Interviewer: The target is an Immunity protein 35 domain-containing protein from Micromonosporaceae, possibly just one domain of it.

Its sequence is: MTEDEARELMSRLLGTQNQIALHPFEFGWAAQEILSPEQRAQGMHVGQGVFIIDQDGVVTAHRSLPPRLIIEEYKAARQTGQTSGRQVWPTTEQPAT

The starting binder, a 122-residue nanobody, is: EVQLLESGGGEVQPGGSLRLSCAASGSTSSDGFSSWYRQAPGKQREWVSTIFGDGITLYAESVKGRFTISRDNAKNTLYLQMSSLRAEDTAVYYCARMEKLTLYTGDRIVYWGQGTLVTVKP

Predicted starting complex, target first:
């Protein structure tokens, strides 16, 4: 997956025309929506989370911390064959029976 | 609330074709997106295809070139045209309607249909 593909995927998943900030690292990208000055003035940035997109296009949601800290947490989990965060794309929930 | 109902499943020979439909009823957001998933016996559910609000489509690698997702907004219906079917495509197929992710926690509401069975005879 390319960086442009990751940005476009995140834009569609978030349903936004705002730009997406991407922070590359060895397993993919940490992403946040770049809010407009008006949105920030309204406080919409408060509590904003971080998404990680891996090289296969799997997206995980993470808590509101600086992207570099989320990246370090994610890297530590990957070293043990695990993935930090909650997978939000593709969904892992099964249909109700 | 959204209710989804799949139809069009059945038995087919290898190399055959089927078209699945998913009728939606209730209120739907214009900025959500729709997907097909499938679950083979004894396997985890697998993503198949998505169509976004802007009409862009994505496909799992295993179905690229064989399956086509589309929608008819006037009928509030999602389609999956399946061609060149193989035994490994045998599964219960589910449609899903998803709201956009929130920027805070990535939560979203996902609505599921009950599923329609596709059987490709070996």
């Amino acid at each position: 997956m390319t960086e442009d593909e990751a940005r476009e995927l995140m834009s569609r998943l978030l349903g936004t025309q705002n730009q997406i900030a991407l922070h590359p690292f060895e397993f993919g990208w940490a992403a946040q929506e770049i809010l407009s000055p008006e949105q920030r003035a309204q406080g919409m940035h408060v509590g904003q989370g971080v998404f990680i997109i891996d090289q296969d296009g799997v997206v995980t949601a993470h808590r509101s911390l600086p992207p570099r800290l989320i990246i370090e947490e994610y890297k530590a989990a990957r070293q043990t064959g695990q993935t930090s965060g909650r997978q939000v794309w593709p969904t892992t929930e099964q249909p109700a029976t | 609330e959204v209710q989804l109902l799949e139809s069009g499943g059945g038995e087919v020979q290898p190399g055959g074709s089927l078209r699945l439909s998913c009728a939606a009823s209730g209120s739907t957001s214009s900025d959500g997106f729709s997907s097909w998933y499938r679950q083979a016996p004894g396997k985890q559910r697998e993503w198949v295809s998505t169509i976004f609000g802007d009409g862009i489509t994505l496909y799992a690698e295993s179905v690229k070139g064989r399956f086509t997702i589309s929608r008819d907004n006037a009928k509030n219906t999602l389609y999956l045209q399946m061609s060149s079917l193989r035994a490994e495509d045998t599964a219960v197929y589910y449609c899903a309607r998803m709201e956009k992710l929130t920027l805070y926690t990535g939560d979203r509401i996902v609505y599921w249909g009950q599923g329609t069975l596709v059987t490709v005879k070996p």

Where is the site?

Designer: It spans the target's helix around Arg12 and Leu13, a loop from Met44 to Gly49, strand residues including Phe51, Arg86, Val88 and Trp89, and a loop from Pro90 to Pro95. The nanobody meets it with its framework and its three binding loops, CDR1 to CDR3. All structures and outcomes here are computed, not measured. Numbering is sequential along each chain, without an antibody scheme.

Interviewer: We compare each design with the baseline, the best so far. What does Thr105Gln/Gly106Leu do?

Designer: In CDR3, Thr105's backbone hydrogen-bonds to target Arg86, while Gly106 grazes target Phe51, Ala61, Arg86 and Val88. Predicted affinity is lower, so the start remains the baseline. No reliable pose emerges. Larger side chains may crowd this stretch, though either substitution could be responsible.

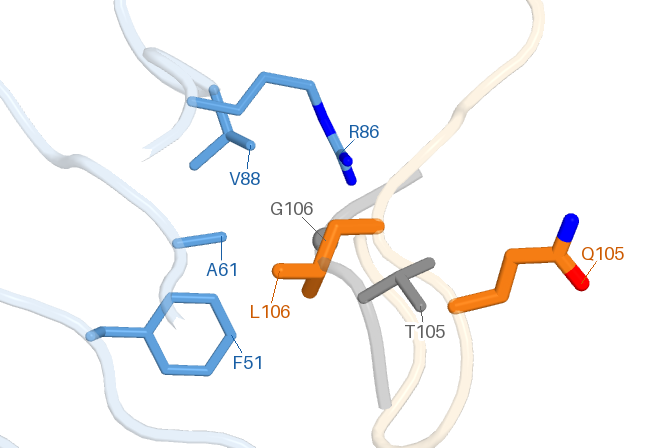
Thr105Gln/Gly106Leu, with old side chains gray, new ones orange, and target Phe51, Ala61, Arg86 and Val88 blue. Here and below, any dashes link polar atoms that lie close in one sampled model; the discussion ignores those that don't recur across predictions.

Interviewer: What about Tyr104Ile?

Designer: This CDR3 tyrosine rests on target Gly47 and hydrogen-bonds to the backbones of target Met44 and Gly49. Predicted affinity is about the same, and the baseline stays. Isoleucine keeps only the Gly47 contact, suggesting those hydrogen bonds are dispensable here.

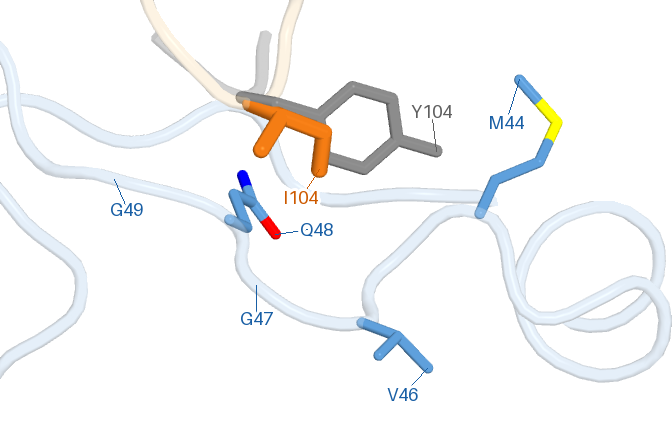
Tyr104Ile beside target Met44, Gly47 and Gly49.

Interviewer: And Tyr104Phe?

Designer: This removes just the hydroxyl from the tyrosine contacting target Met44, Gly47 and Gly49. The design is about as likely to bind, by the model, so tyrosine stays. Phenylalanine also lies against Gly47 without either hydrogen bond, implying the hydroxyl adds little.

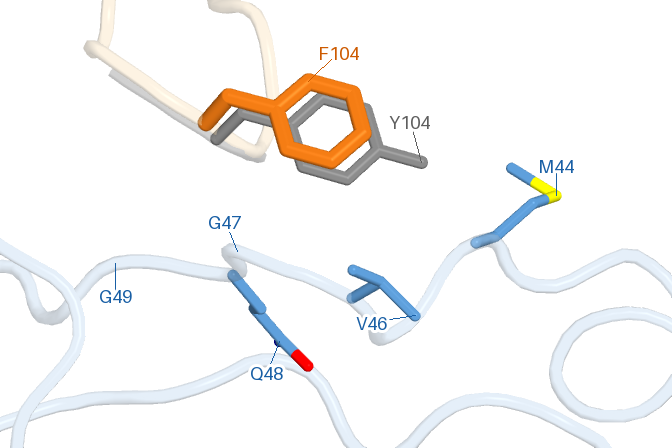
Tyr104Phe with target Met44, Gly47 and Gly49.

Interviewer: How does Ser35Phe/Phe52Tyr fare?

Designer: Ser35 in CDR1 brushes target Trp89, and Phe52 in CDR2 sits against target Arg12. This is expected to be a much weaker binder and is set aside. Its placement is uncertain. A ring may not fit where serine sits, but the added hydroxyl at 52 could also matter.

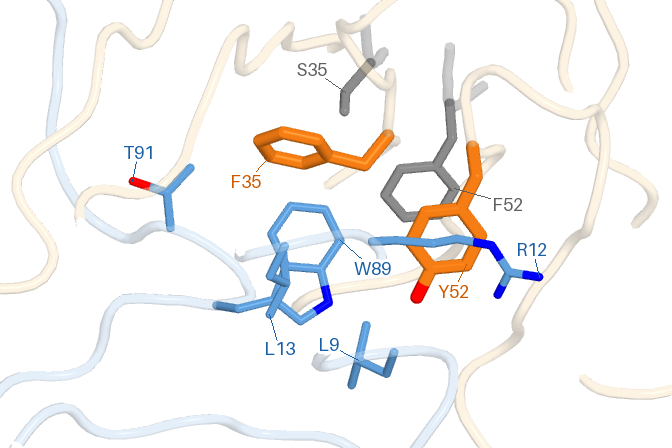
Ser35Phe/Phe52Tyr with target Arg12, Leu13 and Trp89.

Interviewer: What happens with Ile56Phe?

Designer: Ile56 in CDR2 also leans on target Arg12. Predicted affinity is higher, and this becomes the baseline. Phenylalanine keeps the same partner, and its flat aromatic face probably suits arginine's flat, positively charged group better than a branched chain does.

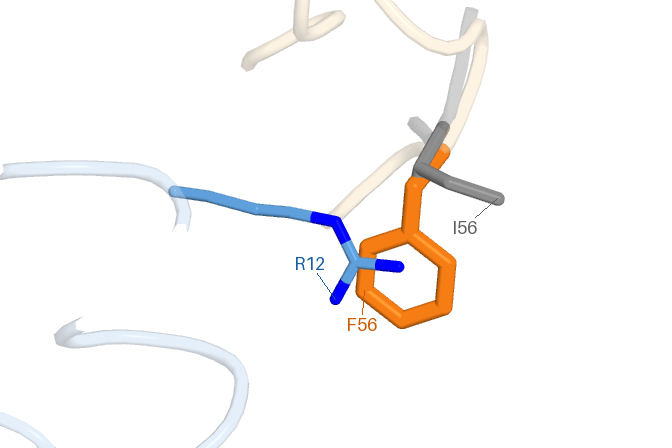
Ile56Phe beside target Arg12.

Interviewer: And Asp54Glu/Leu101Met?

Designer: Asp54 in CDR2 forms a salt bridge with target Arg12. Leu101 in CDR3 nestles among target Leu13, Phe51 and Val88, with a backbone hydrogen bond to Leu13. Predicted affinity is essentially unchanged, so neither is kept. Those contacts persist, Met101 adds target Leu14, and binder Phe56 reaches target Glu8. Preserving charge and hydrophobic character probably explains the tolerance.

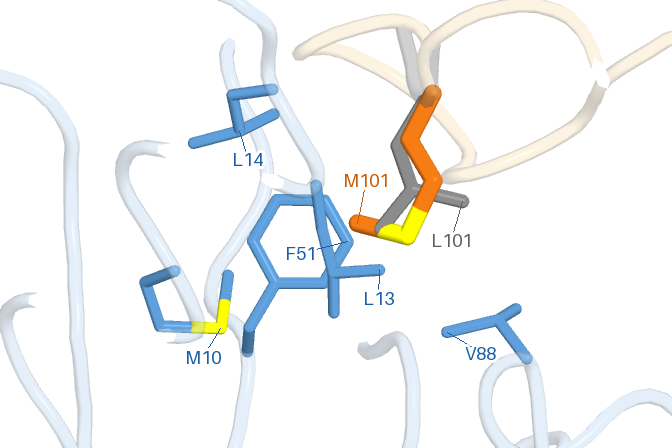
Leu101Met among target Leu13, Leu14, Phe51 and Val88.

Interviewer: What about Met98His/Arg108Pro?

Designer: Both are in CDR3. Met98 touches target Thr91. Arg108 lies on target Val88 and hydrogen-bonds to its backbone and to Thr91, but sits near the target's positive Arg86. This is expected to be a much stronger binder, and both substitutions enter the baseline. His98 meets target Trp89 and Pro108 rests on Val88, although binder Asp107 now nears the like-charged target Glu93. Proline may relieve repulsion and stiffen the loop, but the two contributions cannot be separated.

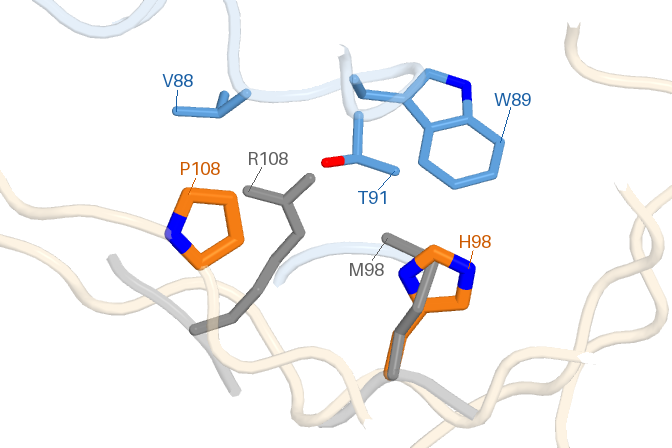
Met98His/Arg108Pro with target Val88, Trp89 and Thr91.

Interviewer: How about His98Tyr/Leu103Tyr?

Designer: His98 contacts target Trp89, while Leu103 in CDR3 touches target Glu33 and Leu35 and pairs backbones with Gly49. Predicted affinity is far lower, and the baseline holds. Tyr98 shifts to target Thr91, Tyr103 spreads across target Leu35, Met44, Gln48 and Phe51, and binder Pro108 leaves target Val88. The bulky rings may displace the loop even as they add contacts.

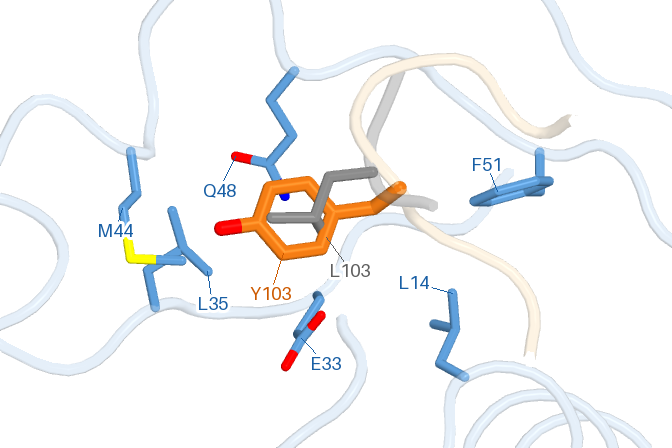
Leu103Tyr among target Glu33, Leu35, Met44, Gln48 and Phe51.

Interviewer: And His98Asn?

Designer: This replaces the ring lying on target Trp89 with a small amide. The design is about equally likely to bind, by the model, so histidine stays. Asn98 only skims target Thr91, but new contacts elsewhere, including binder Leu58 against Trp89, may compensate.

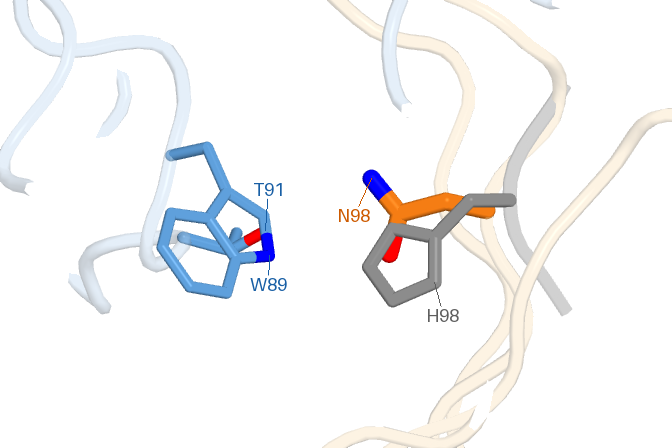
His98Asn with target Trp89 and Thr91.

Interviewer: What does His98Glu/Thr102Ser do?

Designer: His98 again starts on target Trp89, and Thr102 in CDR3 grazes target Leu14 and Phe51. Predicted affinity is higher, making this the baseline. Both new residues touch the target only lightly. Elsewhere, binder Leu58 replaces binder Thr50 against Trp89, binder Leu103 and Tyr104 gain packing on target Gln48 and Met44 respectively, and binder Asp107 no longer lies near target Glu93. The benefit may be indirect, and neither substitution can take sole credit.

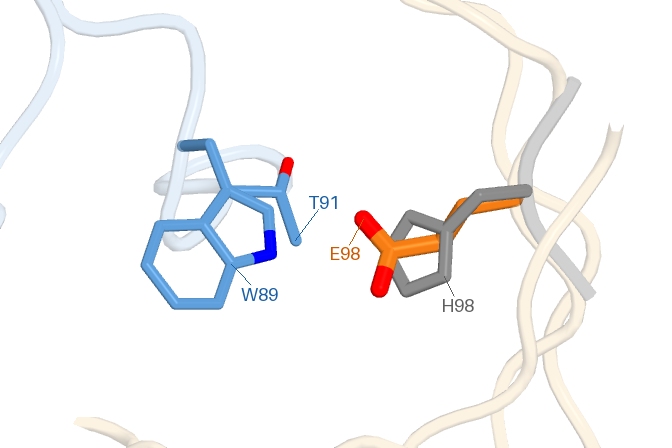
His98Glu with target Trp89 and Thr91.

Interviewer: And Leu101Met/Tyr104Val?

Designer: Leu101 sits among target Leu13, Phe51 and Val88, while Tyr104 now covers target Met44, Gly47 and Gln48. The design is far less likely to bind, by the model, and is dropped. Met101 keeps leucine's contacts, but Val104 reaches only Gly47, and binder Leu103 loses its backbone bond to target Gly49. Methionine is tolerated in an earlier pairing, so valine's short reach is the likelier cause, though unproven.

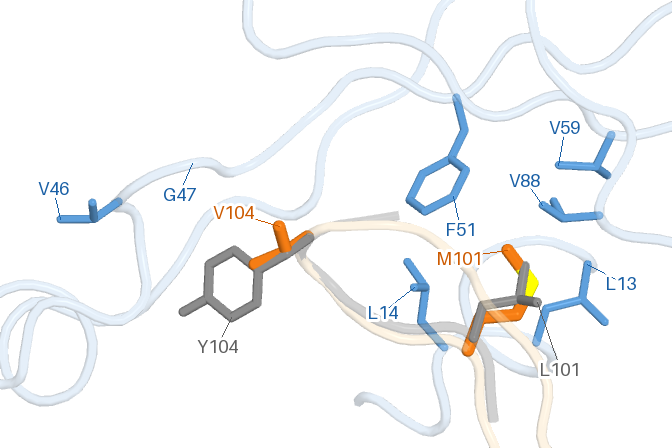
Leu101Met/Tyr104Val with target Leu13, Gly47, Phe51 and Val88.

Interviewer: What about Ser102Met/Asp107Gln?

Designer: Ser102 brushes target Leu14 and Phe51, and Asp107 in CDR3 forms a salt bridge with target Arg86. Predicted affinity is much lower, leaving the baseline in place. Neither replacement holds a steady contact, and binder Leu58 slips off target Trp89. Losing the charge pair is a plausible cause, but bulk at 102 may contribute.

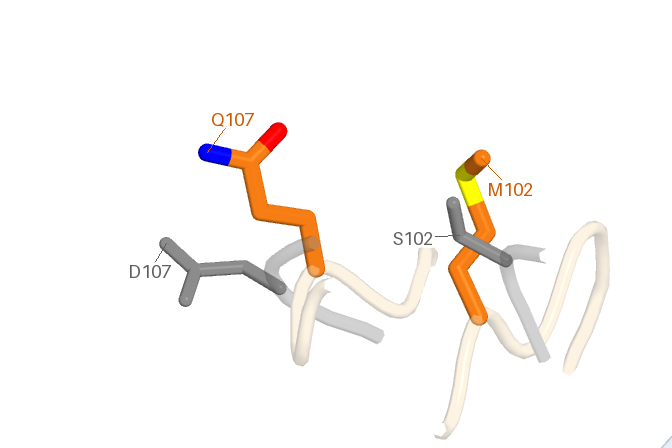
Ser102Met/Asp107Gln, with the old binder laid onto the new pose.

Interviewer: How does Phe52Arg/Asp54Ser fare?

Designer: Phe52 lies against target Arg12 and Leu13, and Asp54 pairs with that arginine's charge. This is expected to be a far weaker binder and is not kept. There is no dependable pose, but adding a positive charge while removing a negative one beside Arg12 probably creates repulsion.

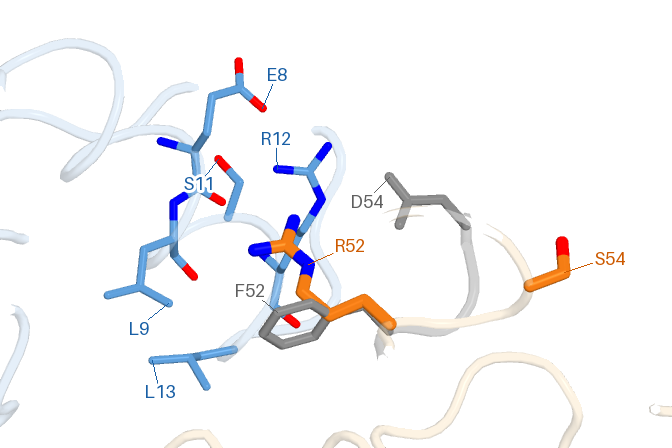
Phe52Arg/Asp54Ser laid onto the earlier design's pose, with target Glu8, Arg12 and Leu13.

Interviewer: And Phe33Ser/Asp54Trp?

Designer: Phe33 in CDR1 spans target Leu13 and Trp89, while Asp54 bridges to target Arg12. The design is much less likely to bind, by the model, so the baseline stands. It finds no convincing placement, perhaps because a hydrophobic support and a salt bridge disappear together.

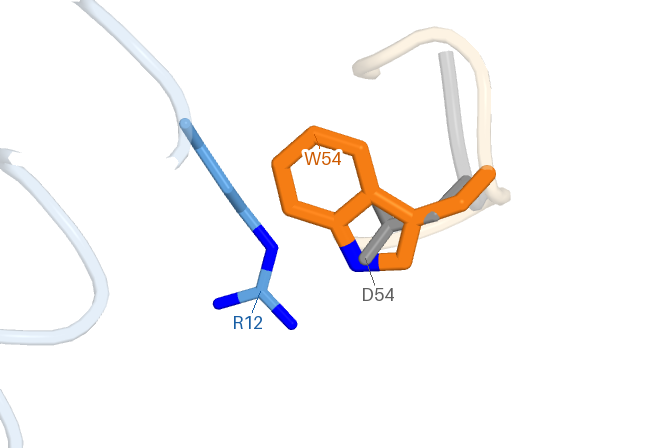
Asp54Trp laid onto the earlier design's pose, beside target Arg12.

Interviewer: What happens with Asp54Phe/Leu101Phe?

Designer: Asp54 pairs with target Arg12, and Leu101 contacts target Leu13, Phe51 and Val88. Predicted affinity is far lower, and neither carries forward. Phe54 touches Arg12 without a salt bridge, and Phe101 adds target Leu14 and Trp89. However, binder Phe56 leaves Arg12 and binder Leu103 loses its bond to target Gly49. The missing charge, the added bulk or both may unsettle the fit.

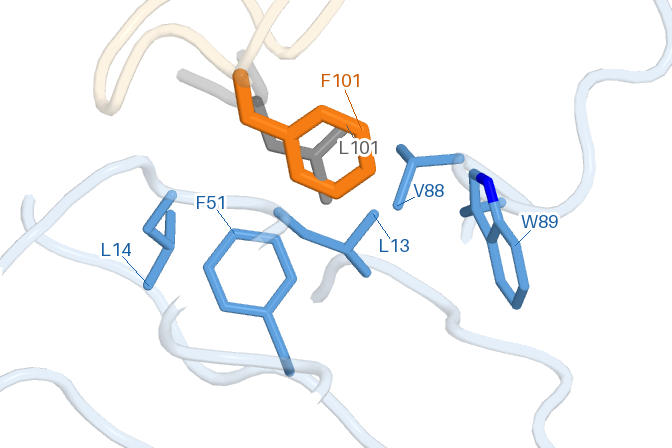
Leu101Phe among target Leu13, Leu14, Phe51, Val88 and Trp89.

Interviewer: How about Thr50Ile/Tyr104Met?

Designer: Thr50 in CDR2 now skims target Trp89, and Tyr104 lies along target Met44, Gly47 and Gln48. This is expected to be a much weaker binder, so the baseline stays. Ile50 presses on Trp89 while binder Phe33 and Leu58 lose it, and Met104 has no lasting contact. Isoleucine may displace its neighbours, or flexible methionine may fail to settle.

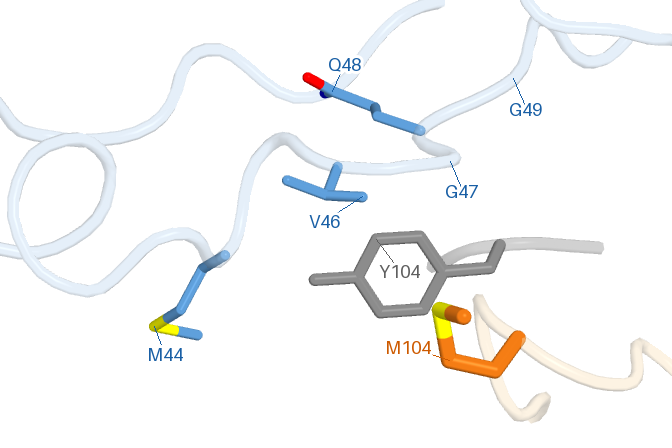
Tyr104Met with target Met44, Gly47 and Gln48.

Interviewer: And Thr105Ser?

Designer: Thr105 now touches target Gly49, Phe51 and Ala61, and hydrogen-bonds to target His62 and Arg86. Predicted affinity is about level, and threonine stays. Serine loses the packing but keeps the hydrogen bonds, suggesting the methyl group matters little.

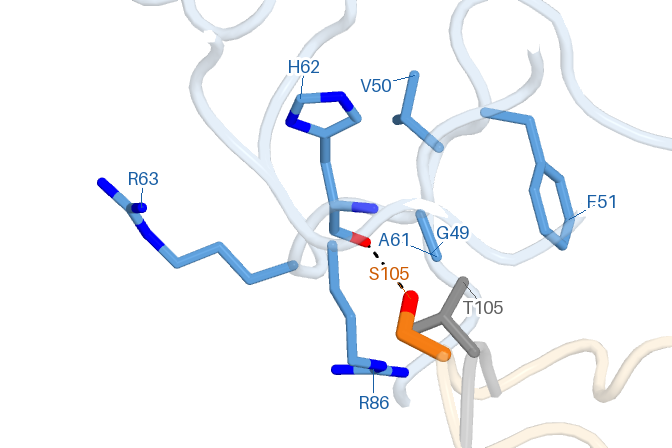
Thr105Ser with target Phe51, Ala61, His62 and Arg86.

Interviewer: What does Leu58Tyr/Ser102Asp do?

Designer: Leu58 in CDR2 rests on target Trp89, and Ser102 grazes target Leu14 and Phe51. This is expected to be a comparable binder, leaving the baseline unchanged. Tyr58 and binder Phe52 reach target Leu9, while Asp102 hardly meets Phe51. The gains on the helix may offset packing lost on Trp89 and by binder Thr105.

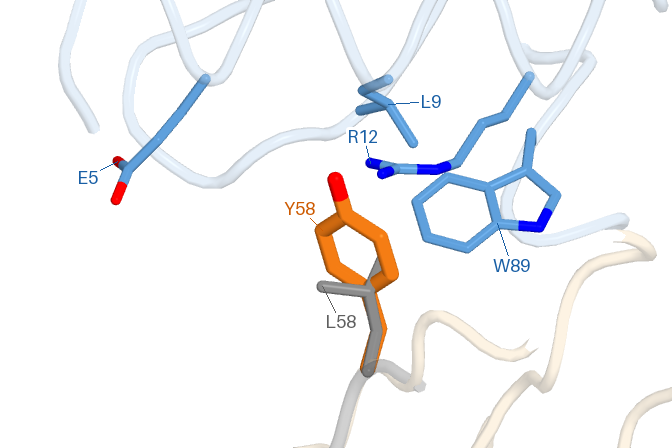
Leu58Tyr with target Glu5, Leu9, Arg12 and Trp89.

Interviewer: And Ser102Arg/Leu103Val?

Designer: Ser102 lightly touches target Leu14 and Phe51. Leu103 contacts target Glu33, Leu35 and Gln48 and pairs backbones with Gly49. The design is less likely to bind, by the model, and is not kept. Arg102 finds no stable partner, Val103 merely brushes target Gly47, and binder Leu101 and Thr105 lose Phe51. Valine may be too short, though arginine could also disturb the loop.

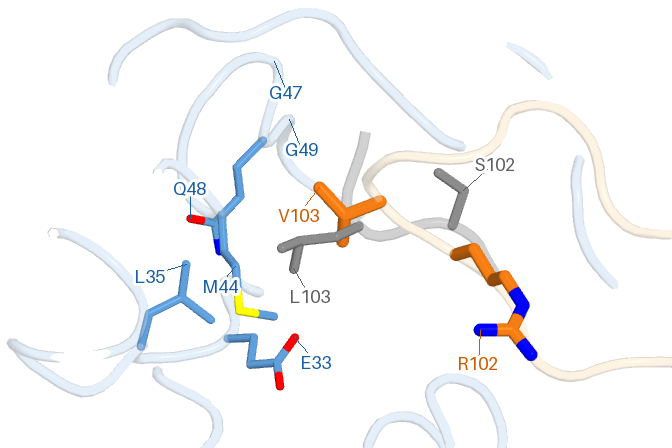
Ser102Arg/Leu103Val with target Glu33, Leu35, Gly47, Gln48 and Gly49.

Interviewer: Which design is best overall?

Designer: The one carrying Ile56Phe/Met98Glu/Thr102Ser/Arg108Pro. Its predicted affinity is far higher than the start's, and its interface is modelled with confidence.

Its sequence is: EVQLLESGGGEVQPGGSLRLSCAASGSTSSDGFSSWYRQAPGKQREWVSTIFGDGFTLYAESVKGRFTISRDNAKNTLYLQMSSLRAEDTAVYYCAREEKLSLYTGDPIVYWGQGTLVTVKP

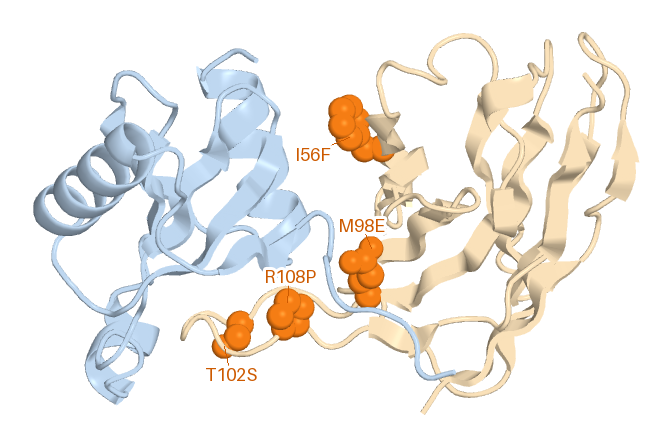
The whole final complex, target pale blue and binder pale orange, with side chains that differ from the start as orange spheres.

Interviewer: What does this target want from a binder?

Designer: The predictions favor aromatic rings at binder positions 52 and 56 and an acid at 54, all surrounding target Arg12. Near target Arg86, they favor Asp107 and, on evidence from a paired substitution, proline over arginine at 108.

Hydrophobic contact comes from binder Phe33 across target Leu13 and Trp89, and from leucine, or possibly methionine, at 101. Framework residues Tyr37, Arg45, Trp47 and Trp112 cover the target from Trp89 to Pro95, though no design varies them.

Along CDR3, the predictions favor Leu103 with its backbone bond to target Gly49, an aromatic residue or isoleucine at 104, threonine or serine at 105, and glycine at 106. Modestly sized polar residues suit 98 and 102.

They disfavor designs that remove the acids at 54 or 107, put positive charge beside the target's arginines, shrink 33, 103 or 104 too far, or add bulk at 35, 103 or 106. Those warnings come from paired substitutions, so each position's share remains uncertain.